Tuning a nanobody against a bacterial methyltransferase domain

The target comes from a bacterial protein containing a methyltransferase FkbM domain. The site is a mostly helical surface, bordered by loops, that mixes aromatic and charged side chains.

Target sequence: MTIDAYLAGERIAATRVRFVKIDVEGFEFEVIRGMPLVLEARPLVVTEFSPVYMRRSGVDPAGFLWFFGSRGYRPYRIRHRALTRVEPRELEVSVTNENVFWKE

Starting nanobody: DVQLVESGGGSVQAGGSLRLSCAASGKTSSIIVLGWFRQAPGKEREGVAAGNVRRGNTYYADSVKGRFTVSLDNAENTVYLQMNSLKPEDTALYYCAAEVAVPAGGNAESFYDYWGQGTQVTVSS

Computed backbone of the complex, before any changes:
Amino acid sequence: MTIDAYLAGERIAATRVRFVKIDVEGFEFEVIRGMPLVLEARPLVVTEFSPVYMRRSGVDPAGFLWFFGSRGYRPYRIRHRALTRVEPRELEVSVTNENVFWKE
Amino acid sequence: DVQLVESGGGSVQAGGSLRLSCAASGKTSSIIVLGWFRQAPGKEREGVAAGNVRRGNTYYADSVKGRFTVSLDNAENTVYLQMNSLKPEDTALYYCAAEVAVPAGGNAESFYDYWGQGTQVTVSS
Repeated sequence: MTIDAYLAGERIAATRVRFVKIDVEGFEFEVIRGMPLVLEARPLVVTEFSPVYMRRSGVDPAGFLWFFGSRGYRPYRIRHRALTRVEPRELEVSVTNENVFWKE
Repeated sequence: DVQLVESGGGSVQAGGSLRLSCAASGKTSSIIVLGWFRQAPGKEREGVAAGNVRRGNTYYADSVKGRFTVSLDNAENTVYLQMNSLKPEDTALYYCAAEVAVPAGGNAESFYDYWGQGTQVTVSS
């Protein structure tokens, strides 16, 4: 069941979703593809991002970044206790696992 | 189903311009994003530019910002890619792609549900 289908079944408007955290250890792509209507409402989205793990799981890290960017999202990370804009190319080549904060 | 047909590819010299078109047909009301991708020989397919047909915002790869412009014609269900100041490294097979708002069935590794056949762009020095 997709997140959009769940909300429709509960009669919750997608525009009421303000914050989404996706913590599914490698299934982030499948989850985000199931929420196009939620994403159109522009909530803050937090995902784990690990290029090494994604490639092992058959997910293209560059495609993942493009998915958000093409929707108008920009990536941020917490650095020195603040959200700092990060360039997608820097995330794409990372060898670490980190939480990425997606917002407009 | 959505069908996408690209046109406008060809050969130009460096510094030249081309305009690509992608005509969408079928269930076009379901389209959320229309985008352009390219694949150069020996390289992975990469995103070039995209337009959100519902919100109107656009997004560009860094390598093409300021040189390429995507535009949408909703009346004709067509997305255009105006490519200016072309460089030899822009040589690639260019694809139009669409993401649609469909429930279930989108478990492919691609982030886009429908793809055109591609149109070749060749930029000579």

Every structure and binding outcome here is a computer prediction, not a measurement. Numbering runs sequentially along each chain, without an antibody scheme. Each variant is built on, and compared with, the best design so far, the incumbent. The first incumbent is the starting nanobody, which has no reliable placement on the target.

Q: What does Gly106Glu + Phe111Ala + Tyr112Met do in CDR3?

A: It ranks worse. The loop gives up two aromatic rings and a flexible glycine, but neither design docks convincingly, so contacts cannot explain the loss.

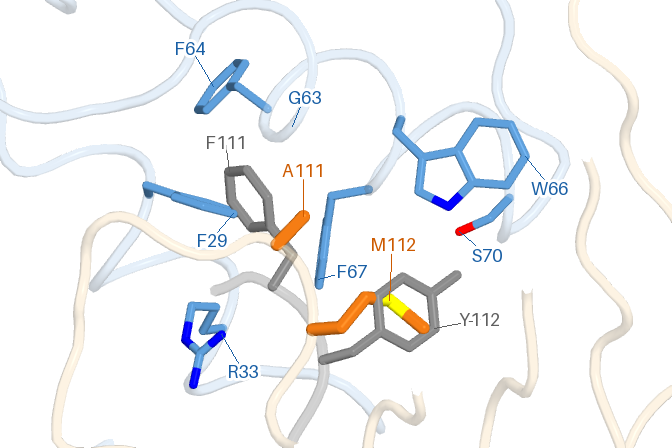
Phe111Ala + Tyr112Met near target Phe29, Trp66 and Phe67, with old side chains gray, new ones orange and target residues blue. These views use one predicted model apiece and draw its polar contacts as dashes; a bond that most other predictions lack is treated as absent in the text.

Q: How does Arg55Val fare in CDR2?

A: The prediction is essentially unchanged. The uncharged valine rests against target Glu40, where the arginine had no dependable placement, but the starting design stays.

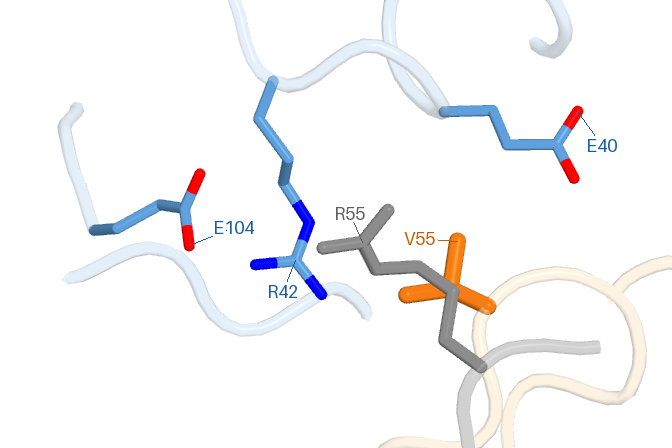
Arg55Val with target Glu40, Arg42 and Glu104.

Q: What about Asn57Val + Phe111His + Tyr112Asp?

A: It comes out behind in the prediction. Alongside the CDR2 mutation, two CDR3 aromatics become more polar, and there is still no settled interface to interpret.

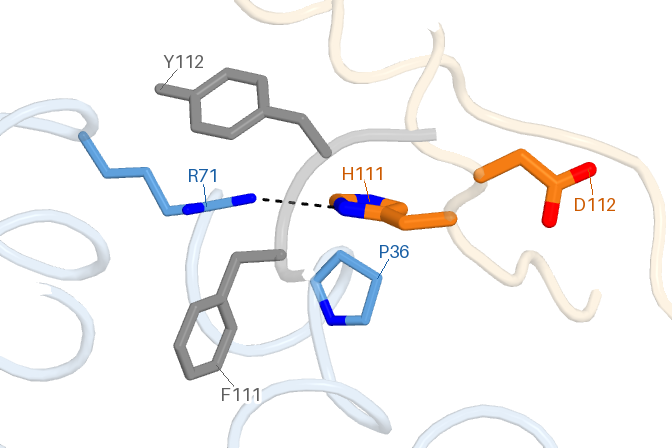
Phe111His + Tyr112Asp with target Pro36 and Arg71, the old binder overlaid on the new pose.

Q: What happens with Ala50Val in CDR2?

A: Predicted affinity rises sharply. The previously unplaced nanobody now docks, with Val50 against target Trp66 and Ser70. Two extra methyl groups probably give the tryptophan ring a snug nonpolar partner. This becomes the incumbent.

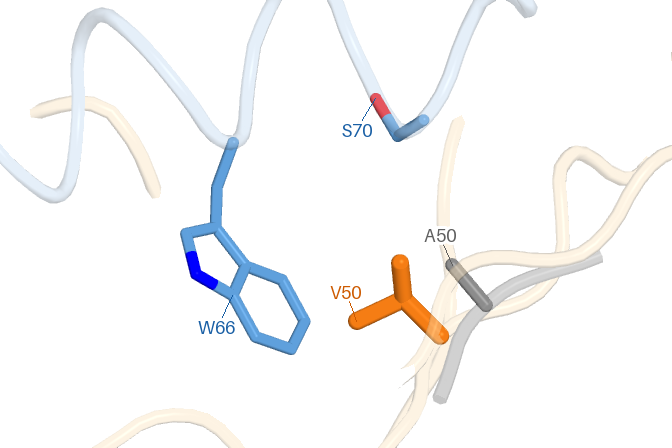
Ala50Val with target Trp66 and Ser70.

Q: How does Ile32Tyr + Ala101Leu + Val102Tyr compare?

A: It ranks better and is carried forward. In CDR1, Ile32 only grazed target Pro36 and Arg71, whereas Tyr32 lies against target Arg71 and Glu40, hydrogen bonding to the latter. In CDR3, two previously idle positions now reach target Pro36, and Tyr102 also hydrogen bonds to target Asp4. Longer side chains seem to widen the interface, although binder Arg55 loses a hydrogen bond and no mutation can take sole credit.

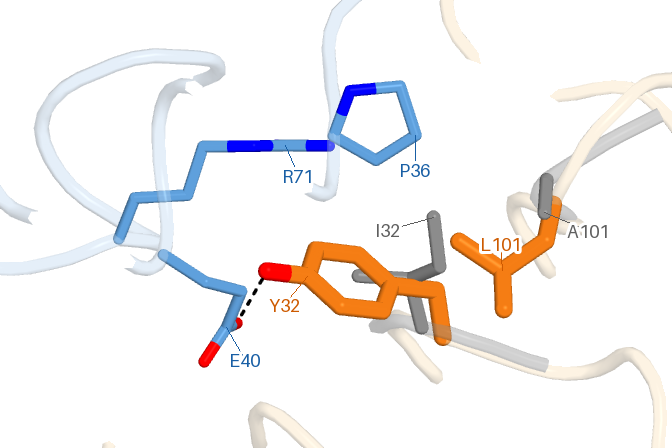
Ile32Tyr + Ala101Leu with target Pro36, Glu40 and Arg71.

Q: Where does Tyr102Leu + Ser110Met + Phe111Tyr land?

A: Far behind in the prediction. Leu102 cannot hydrogen bond to target Asp4, and positions 110 and 111 lose their backbone bonds to target Arg33. Phe111 sat among target Phe29, Val59, Gly63, Phe64 and Phe67, while tyrosine keeps only Phe29 and Gly63. Its hydroxyl may suit that greasy pocket poorly, though the effects are entangled.

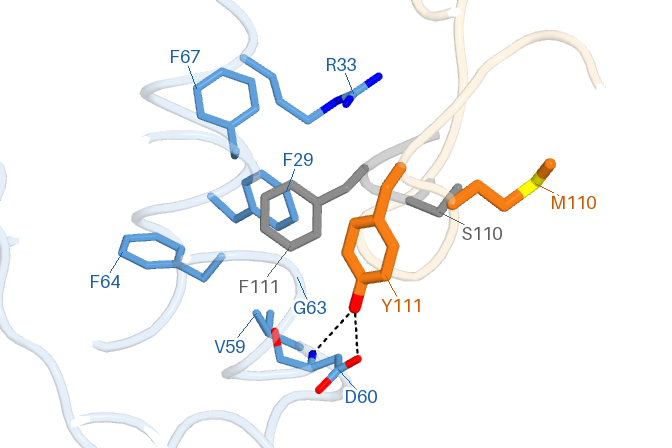
Phe111Tyr + Ser110Met with target Phe29, Arg33, Phe64 and Phe67.

Q: What follows from Tyr32Ile + Val50Ala + Ala108Pro?

A: A large predicted loss. Ile32 touches target Pro36 but gives up Glu40 and Arg71, and Ala50 hardly reaches target Trp66. In CDR3, Pro108 loses alanine's contacts with target Phe29 and Arg33. All three loops shed contacts together.

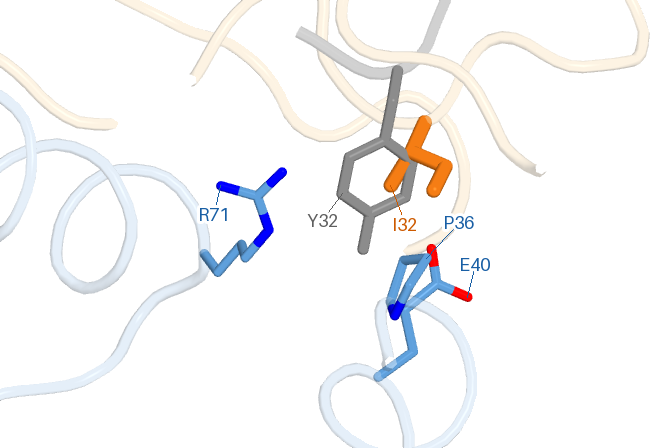
Tyr32Ile with target Pro36, Glu40 and Arg71.

Q: How does Arg55Lys + Glu109Thr + Phe111Asp do?

A: It ranks much worse, with no reliable docking. Arg55 had paired with target Glu104, and Glu109 merely brushed target Phe29. Phe111Asp is a likely culprit, since burying a charge in a hydrophobic pocket is costly, but it is not tested alone.

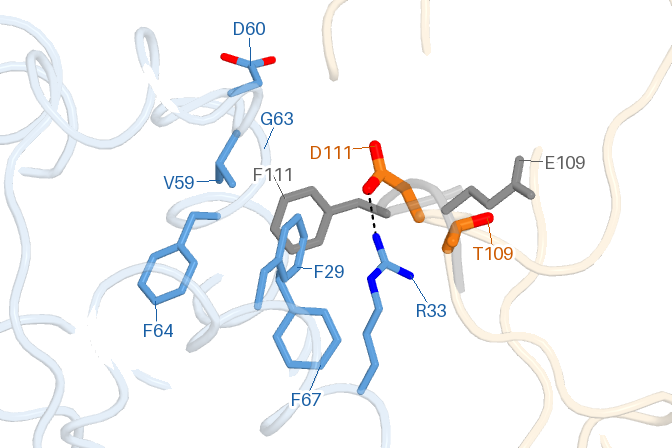
Phe111Asp + Glu109Thr with target Phe29, Val59, Phe64 and Phe67.

Q: What is the effect of Asp113Ser in CDR3?

A: Predicted affinity falls steeply. Asp113 formed a salt bridge with target Arg33, and with neutral serine the complex no longer settles. That charge pair appears to anchor the loop.

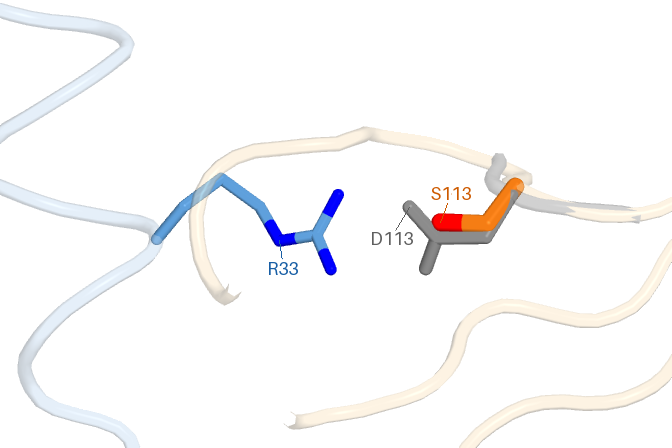
Asp113Ser with target Arg33, the variant overlaid on the earlier pose.

Q: And Arg55Tyr + Tyr112Trp + Asp113Asn?

A: It scores far below the incumbent, and its placement is uncertain. Tyr112 had no steady contact to lose, but the mutations remove the charges that paired with target Glu104 and Arg33. Asparagine has aspartate's shape without its charge, so the result fits the serine variant, though the two new rings may also contribute.

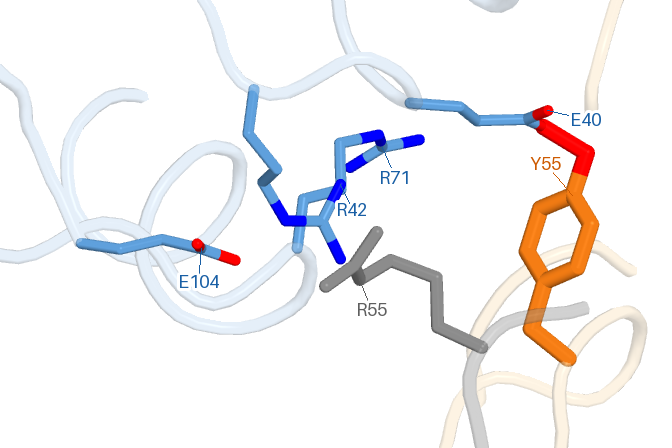
Arg55Tyr with target Glu40, Arg42, Arg71 and Glu104.

Q: What does Glu109Asp do in CDR3?

A: It brings a predicted loss. The shorter acid loses a faint touch on target Phe29, and binder Ala61 leaves target Trp66. Such small shifts do not clearly explain the result.

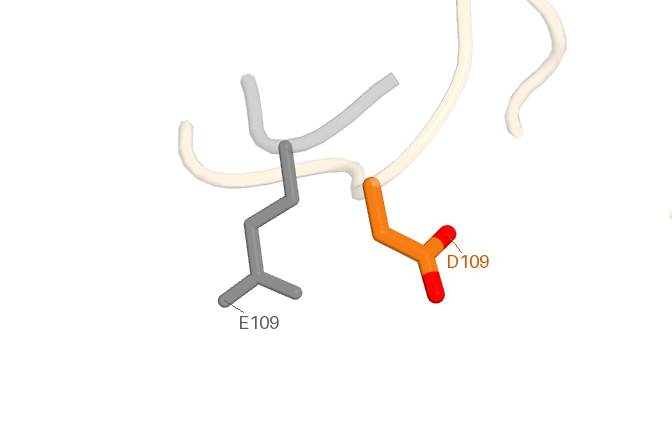
Glu109Asp, with no target residue near enough to draw.

Q: How about Val50Ser + Tyr59Val + Glu99Tyr?

A: It comes out far behind in the prediction, without a trustworthy pose. Val50 and Tyr59 of CDR2 both covered target Trp66, while Glu99 of CDR3 formed salt bridges with target Arg33 and Arg71. Losing either the nonpolar cover or the charge could be responsible.

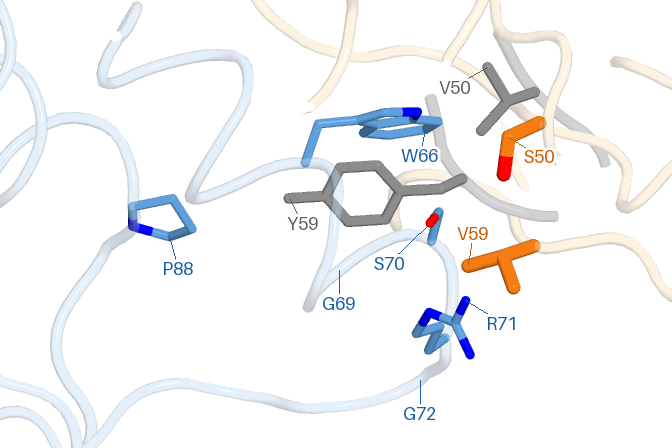
Tyr59Val + Val50Ser with target Trp66, Gly69 and Ser70.

Q: What comes of Arg55Asn?

A: It ranks worse. Arginine bridged to target Glu104 despite lying beside the like-charged target Arg42, whereas the shorter asparagine makes no lasting contact. Binder Asn57 and Ala61 also lose contacts. Arginine's reach may help in this pose, although valine made no difference in the unsettled starting design.

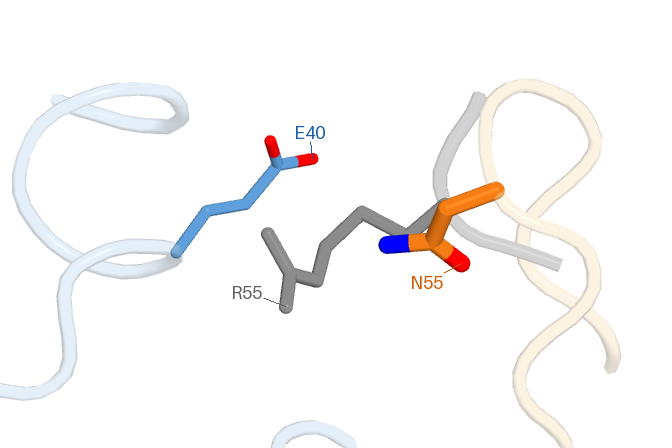
Arg55Asn with target Glu40, the old binder overlaid on the new pose.

Q: How does Val33His + Val100Leu + Glu109Asp fare?

A: Predicted affinity rises, making this the incumbent. In CDR1, Val33 simply touched target Ser70, while His33 also hydrogen bonds to its backbone and lies against target Arg71. Leu100 keeps the backbone bond to target Arg33, and Asp109 makes only glancing contacts. Binder Phe37 gains target Trp66, while binder Arg55 loses its salt bridge. Since Glu109Asp alone ranked worse, the other two mutations probably supply the gain.

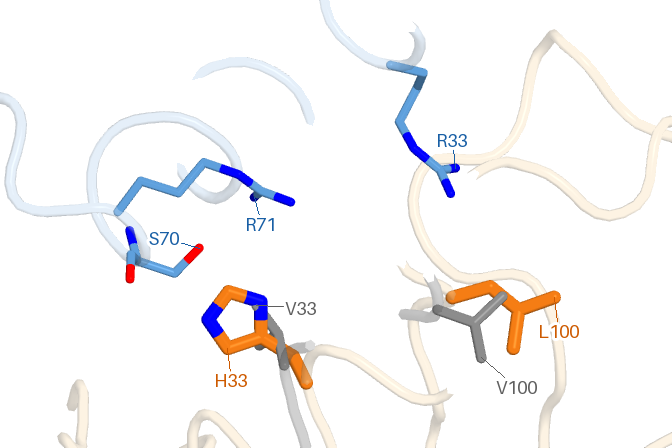
Val33His + Val100Leu with target Arg33, Ser70 and Arg71.

Q: What does Tyr102Ser change?

A: The variant scores below the incumbent. Tyrosine spanned target Asp4, Gly34 and Pro36, hydrogen bonding to the aspartate, while serine only skims the proline. Binder Arg54 and Phe111 also lose polar contacts. A hydroxyl seems to need the ring's reach and surface here.

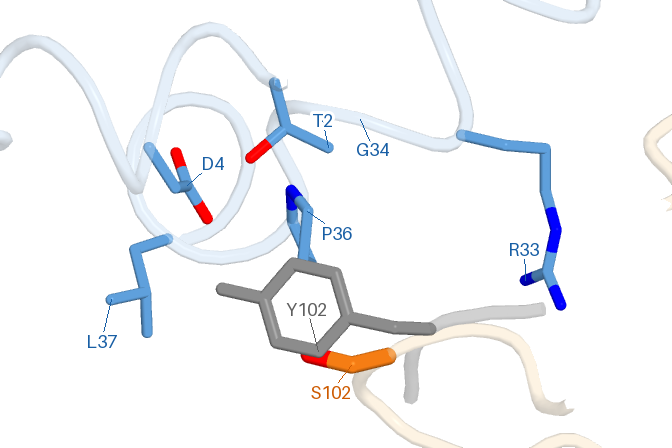
Tyr102Ser with target Asp4, Gly34 and Pro36.

Q: Where does His33Tyr + Asn57Gly + Tyr59His rank?

A: About level, so the incumbent stays. Tyr33 keeps target Arg71 but loses Ser70, and Gly57 gives up only a faint contact. His59 preserves tyrosine's packing on target Trp66, Gly69 and Ser70, adding a hydrogen bond to the Gly69 backbone. Gains and losses may cancel.

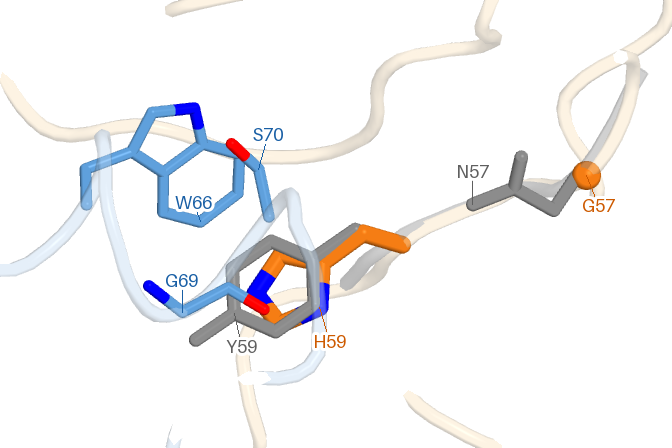
Tyr59His + Asn57Gly with target Trp66, Gly69 and Ser70.

Q: What happens with Glu99Tyr alone?

A: Predicted affinity falls a long way. The salt bridge to target Arg71 disappears, along with any dependable docking. Lost charge or added bulk could be the cause, and this mutation might suffice to explain the earlier triple that contained it.

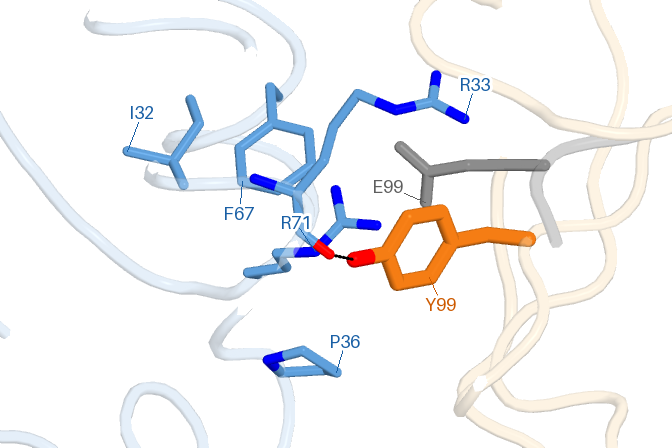
Glu99Tyr with target Arg33, Phe67 and Arg71.

Q: What does Val50Leu do?

A: It comes out behind in the prediction. Leucine keeps target Trp66 and adds Ser70, and binder Glu99 gains a bridge to target Arg33, but binder His33 stops packing against target Ser70. The contacts are inconclusive, though the extra bulk may nudge neighboring residues aside.

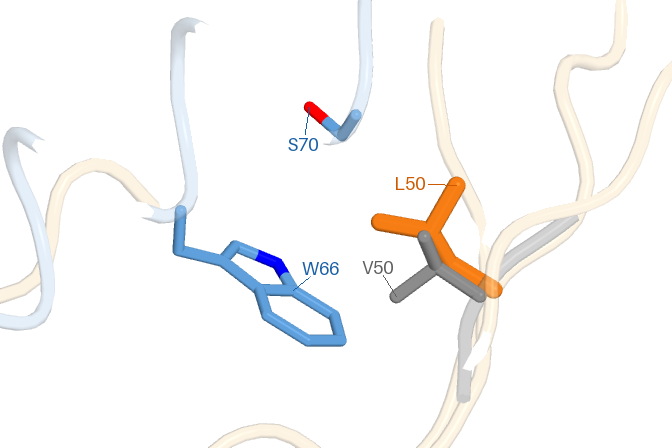
Val50Leu with target Trp66 and Ser70.

The best design overall carries Ile32Tyr + Val33His + Ala50Val + Val100Leu + Ala101Leu + Val102Tyr + Glu109Asp. It ranks far better than the start, and its interface is predicted with confidence.

Final nanobody: DVQLVESGGGSVQAGGSLRLSCAASGKTSSIYHLGWFRQAPGKEREGVAVGNVRRGNTYYADSVKGRFTVSLDNAENTVYLQMNSLKPEDTALYYCAAELLYPAGGNADSFYDYWGQGTQVTVSS

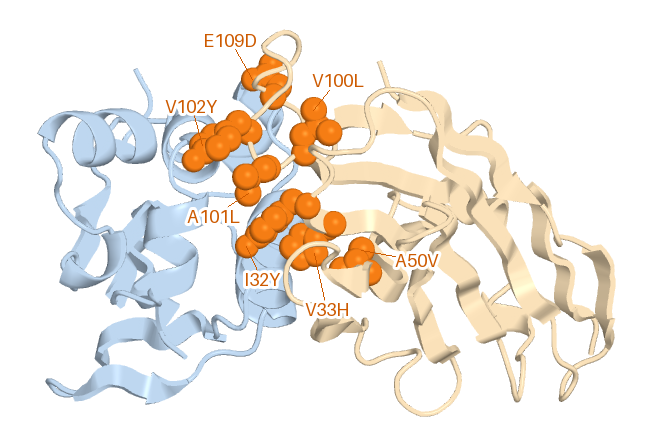
The final complex, with the target pale blue, the binder pale orange and mutated side chains as orange spheres.

So what does this target want? The predictions favor nonpolar cover for target Trp66, from valine at binder position 50, which outranks both alanine and leucine, surrounded by rings at 37, 59 and 112. They favor acids at binder positions 99 and 113, facing target Arg71 and Arg33. Tyr102 suits the target's Asp4 and Pro36 patch, while Phe111 fills the pocket by target Phe29, Phe64 and Phe67, although its support comes only from combined mutations. The same caveat applies to binder Tyr32, His33 and Leu101, which reach target Glu40, Ser70 and Pro36 respectively.

The predictions argue against neutralizing either acid, shortening Tyr102 or Arg55, changing the size of Val50 and, more tentatively, putting polar groups at position 111.